# Side-chain replacements in a minibinder against a DjlA N-terminal domain protein

The starting design was a 68-residue, four-helix minibinder modelled against a co-chaperone DjlA N-terminal domain-containing protein from Gammaproteobacteria. All structures and binding effects here came from computation, not measurement.

Target sequence: MSFFDKVNGAINCGRDELSRQVGRFKNKKFMQGTVAVCARIAVSSDGVSSEEKQKMMGFLRSSEELKVFDTNEVIEFFNKLVSSFDFDVEIGKGETMKYILALKDQPEAAQLALRVGIAVAKSDGNFDQDEKLASREIAIALGFDPAEFGL

Starting design: SFSPAEEASIMRIGLQLYLDLGPAGIDLVRRASNHGDEEAIRRLERAAQRMPPEDRDLFLRFLAEARQ

The binder cradled the target's N-terminal helix, with helices 1, 2 and 4 surrounding the hydrophobic target residues F3, F4, V7 and I11. Binder E7 formed a salt bridge with target K6. The end of helix 1, the turn into helix 2 and binder R43 met a second target patch, from A119 to G125. Each mutant was built on and compared with the reference, meaning the best design so far.

## 1. Position 29

With V to F at position 29, the binder was predicted to hold the target less avidly. The valine on helix 2 had rested against target F4 and N8, whereas the mutant could not be placed with confidence. A phenyl ring was probably too bulky there.

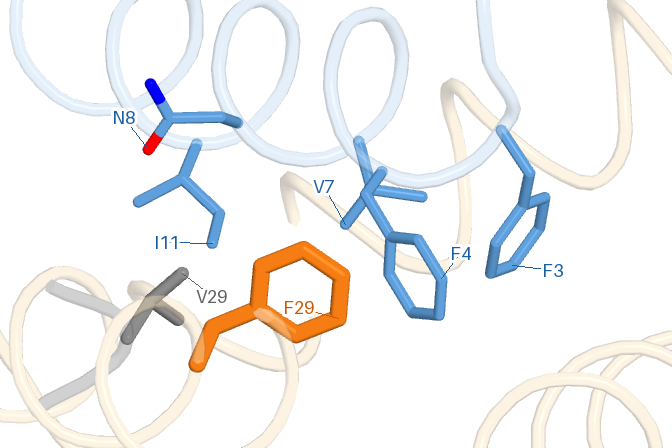
V to F at position 29 near target F4 and N8, with the old side chain gray, the new one orange and target residues blue. In every panel, a dashed line is a polar contact in that particular model; the text counts only contacts that most of the models share.

## 2. Position 43

With R to E at position 43, the reference was roughly matched in predicted binding, and it stayed in place. The arginine on helix 3 had hydrogen-bonded to the backbone of target G125, while glutamate made no lasting contact. New contacts of binder L19 with target R115 and binder A24 with target G125 may have compensated.

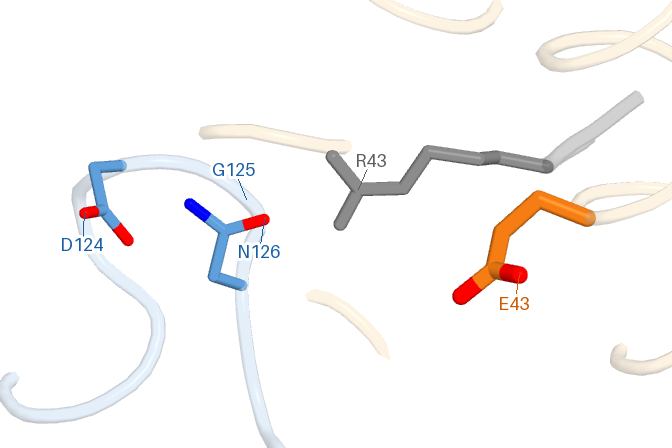
R to E at position 43, with target D124, G125 and N126.

## 3. Position 2

Applied to the reference, F to Y at position 2 was about neutral for modelled binding and was not kept. Both rings lay against target F3 and K6. Tyrosine added a hydrogen bond to the F3 backbone, perhaps worth little more than one to water.

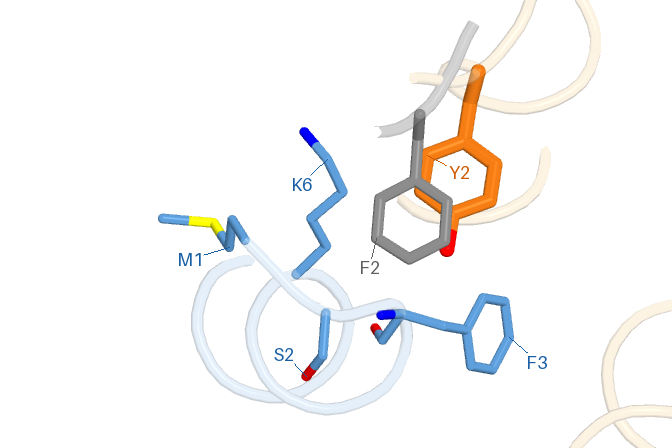
F to Y at position 2, beside target F3 and K6.

## 4. Position 59

Predicted binding with F to K at position 59 worsened. The phenylalanine on helix 4 had touched target F3, and the mutant had no reliable binding arrangement. A charged amine likely suited this aromatic cluster poorly.

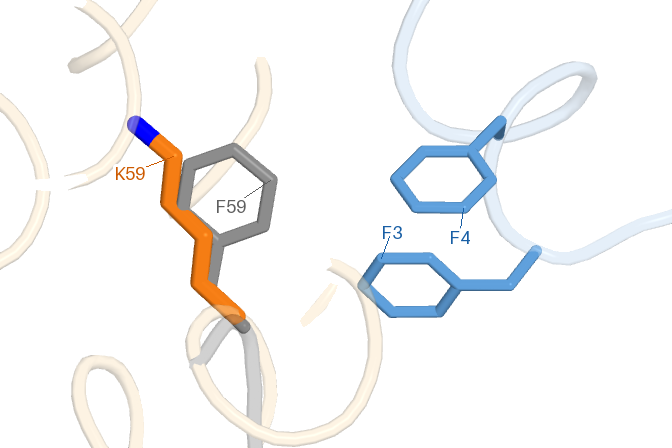
F to K at position 59, overlaid on the reference pose near target F3 and F4.

## 5. Position 20

The mutant with D to Q at position 20 engaged the target about as strongly as the reference in the model and was set aside. The aspartate had made a backbone hydrogen bond to target K122, which glutamine only grazed. Binder R43 also lost its packing against target G125, and binder R50 neared the like-charged target K132, with little apparent cost.

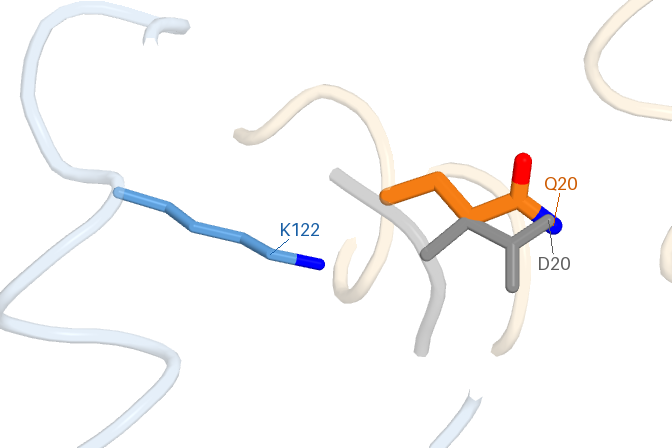
D to Q at position 20, next to target K122.

## 6. Position 43

When R to I was made at position 43, computed binding went down. Arginine's contact with target G125 gave way to an uncertain placement of the binder. Since glutamate had lost that contact harmlessly, the cause may have been isoleucine's greasy, β-branched side chain.

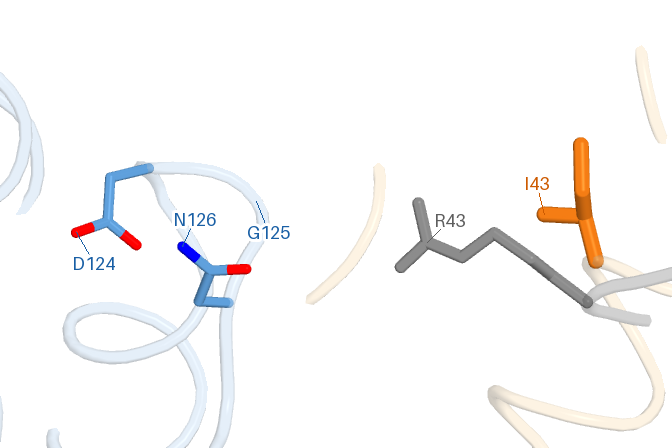
R to I at position 43, with target D124, G125 and N126.

## 7. Position 17

With L to Y at position 17, the binder was expected to bind less avidly. The leucine on helix 1 had met target I11, but the mutant found no convincing fit. The larger, hydroxyl-tipped ring plausibly crowded this aliphatic contact.

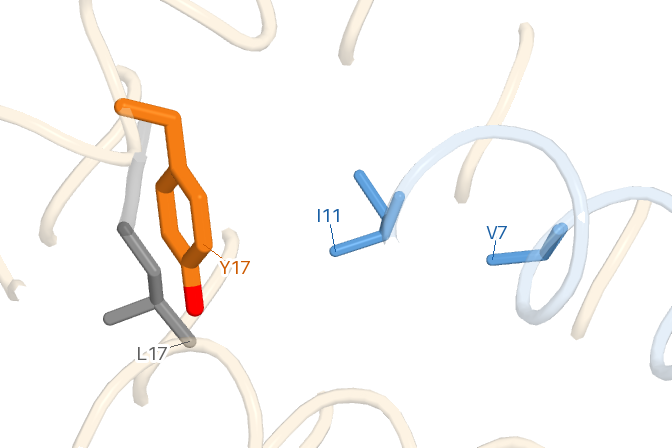
L to Y at position 17, near target V7 and I11.

## 8. Position 25

Once G to A at position 25 went in, the reference was outperformed in predicted binding, and this mutant succeeded it. Glycine had scarcely reached target N8 and I11, whereas alanine packed against I11. The methyl group probably filled a small gap and may also have steadied helix 2.

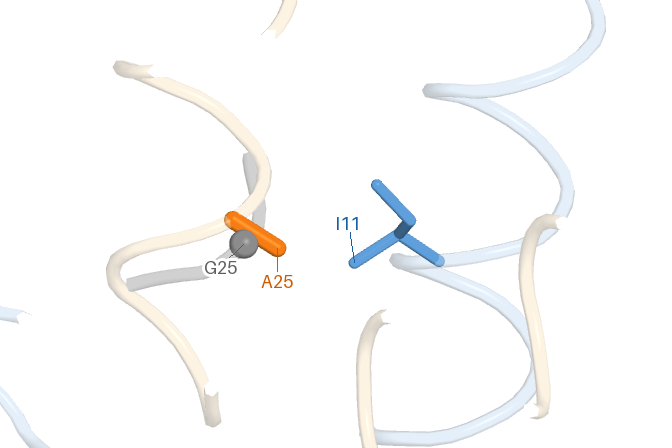
G to A at position 25, beside target I11.

## 9. Position 17

Applied to the new reference, L to K at position 17 strongly disfavored modelled binding. Leucine's contact with target I11 was not replaced by any dependable arrangement. Burying a charge is costly, and together with the tyrosine result this suggested a site for a medium-sized nonpolar residue.

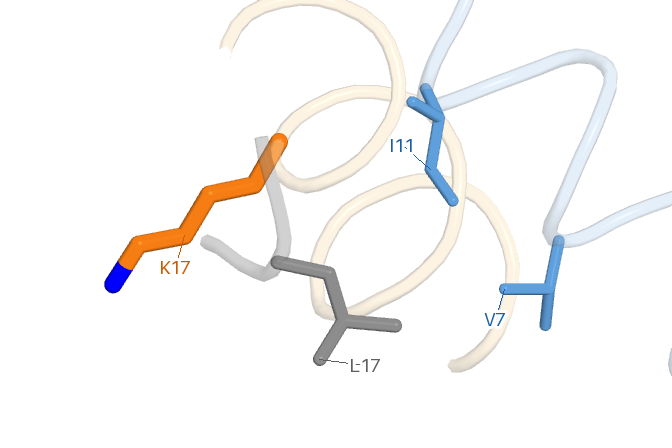
L to K at position 17, overlaid on the reference pose near target V7 and I11.

## 10. Position 14

Computed binding with G to V at position 14 worsened sharply. The glycine on helix 1 had lightly brushed target V7, A10 and I11, and the mutant's placement was unresolved. The helices likely passed too close here to admit a branched side chain.

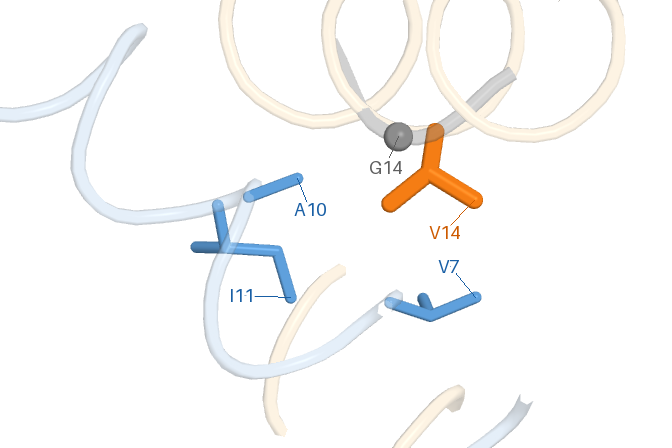
G to V at position 14, facing target V7, A10 and I11.

## 11. Position 19

The mutant with L to E at position 19 was predicted to engage the target far more strongly, and it became the reference. Leucine had offered a backbone hydrogen bond to target K122, while glutamate formed a salt bridge with target R115. Binder M11 also gained contact with target C13. The charge pairing was the likeliest source of the gain.

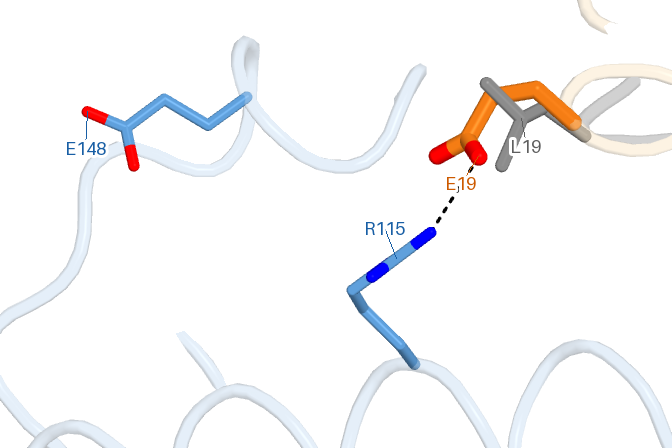
L to E at position 19, with target R115 and E148.

## 12. Position 43

When R to P was made at position 43, expected binding fell steeply. Arginine had bonded to target G125, but the mutant yielded no trustworthy complex. Proline lacks the amide hydrogen that a helix relies on, so it probably distorted helix 3.

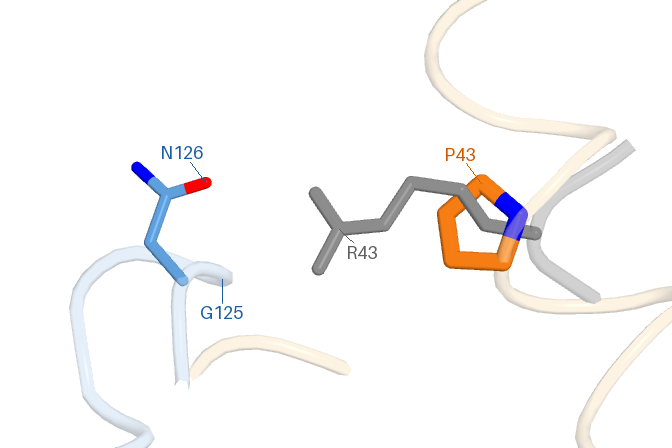
R to P at position 43, near target G125 and N126.

## 13. Position 22

With G to N at position 22, the binder was predicted to bind far less avidly. This loop glycine had only skimmed target K122. Asparagine touched target A119 and K122 and hydrogen-bonded to the A119 backbone, but binder P23 lost its contact with A119. These changes hardly explained so large a drop, though the turn may have needed glycine's flexibility.

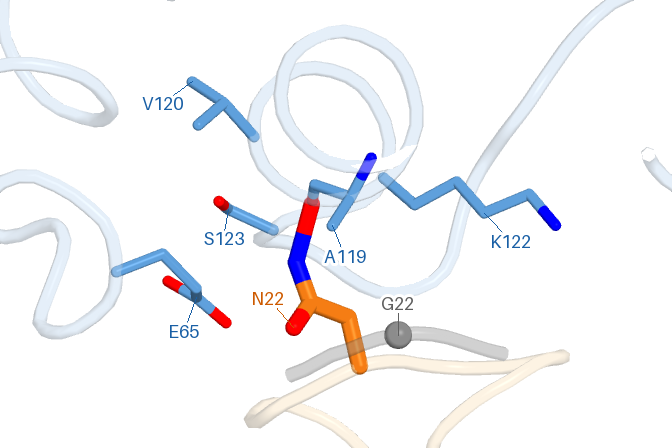
G to N at position 22, among target A119, K122 and S123.

## 14. Position 26

With I to T at position 26 in place, the reference was surpassed in computed binding, and the replacement was carried forward. Both side chains sat against target N8 and I11, so the contacts did not explain the gain. Threonine, with a hydroxyl and a methyl, may have better suited this half-polar spot.

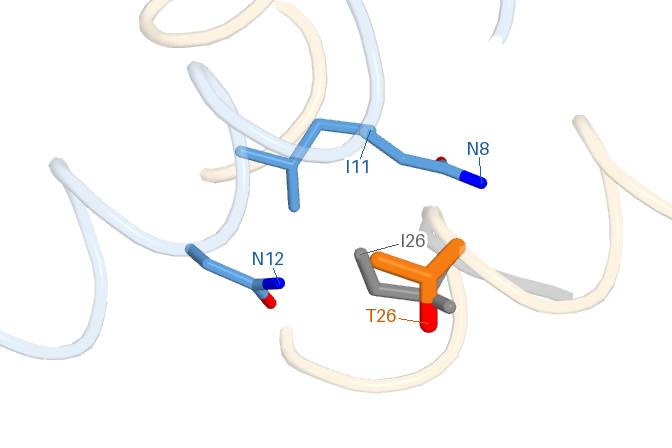
I to T at position 26, near target N8, I11 and N12.

## 15. Position 18

Applied to the reference, Y to H at position 18 heavily disfavored predicted binding. Tyrosine had spanned target I11, G14, R15 and L18 and hydrogen-bonded to target E65. The mutant had no well-defined fit, presumably because the smaller, more polar ring could not match that coverage and reach.

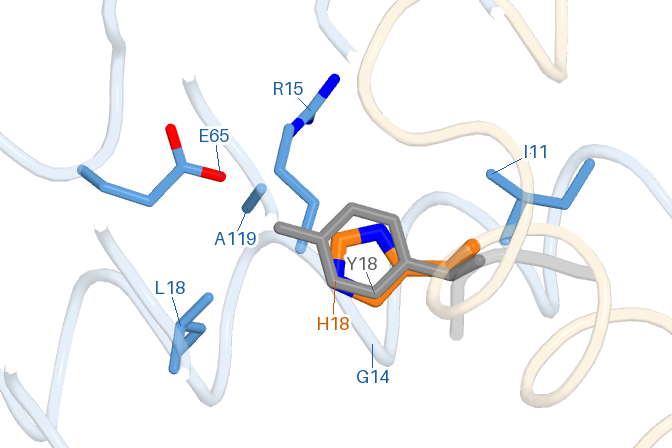
Y to H at position 18, with target I11, G14, R15, L18 and E65.

## 16. Position 26

Modelled binding with T to Q at position 26 worsened. Glutamine kept threonine's contacts with target N8 and I11 and added hydrogen bonds to target N12, R15 and the N8 backbone. The contacts did not account for the loss, but ordering and dehydrating a long polar side chain may have cost more than those bonds returned.

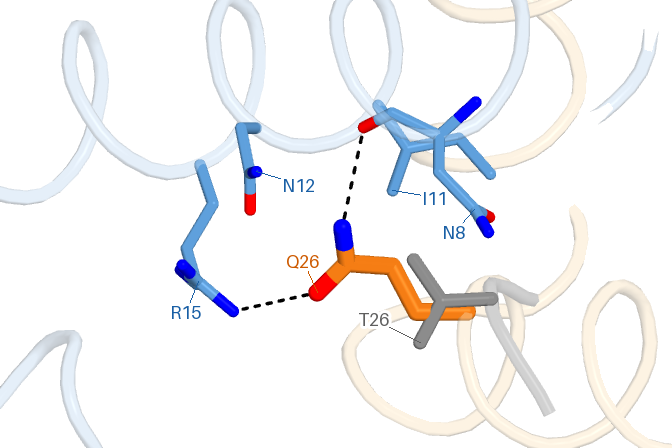
T to Q at position 26, with target N8, I11, N12 and R15.

## The best design and what the target wants

The best design combined G to A at position 25, L to E at position 19 and I to T at position 26. It ranked far above the start in predicted binding, with a confidently modelled interface.

Final design: SFSPAEEASIMRIGLQLYEDLGPAATDLVRRASNHGDEEAIRRLERAAQRMPPEDRDLFLRFLAEARQ

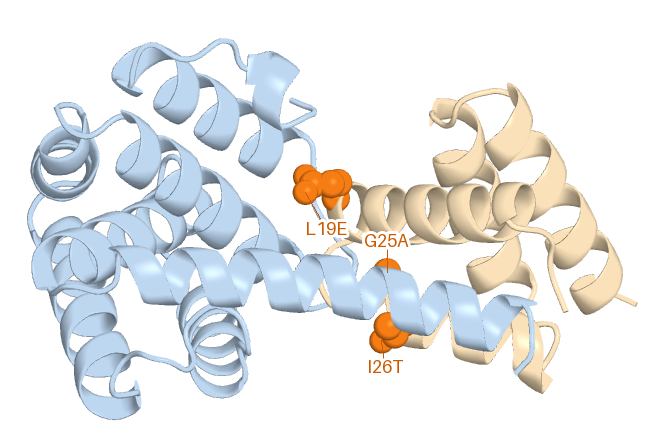
The final complex, with the target pale blue, the binder pale orange and side chains that differ from the start as orange spheres.

The predictions favored a close hydrophobic fit around the target's N-terminal helix. On the binder, that meant aromatic F59 against target F3, compact V29 against target F4, aliphatic L17 and A25 against target I11, and Y18 reaching target E65. Small, partly polar T26 suited target N8 and I11, and acidic E19 opposite target R115 gave the largest predicted gain.

Binder positions 2, 20 and 43 tolerated tyrosine, glutamine and glutamate, respectively. The predictions argued against enlarging binder G14 or G22, placing large rings at 17 or 29, putting lysine at 17 or 59, shrinking Y18 to histidine, and using isoleucine or proline at 43. Extra hydrogen bonds alone brought no predicted benefit at 2, 22 or 26.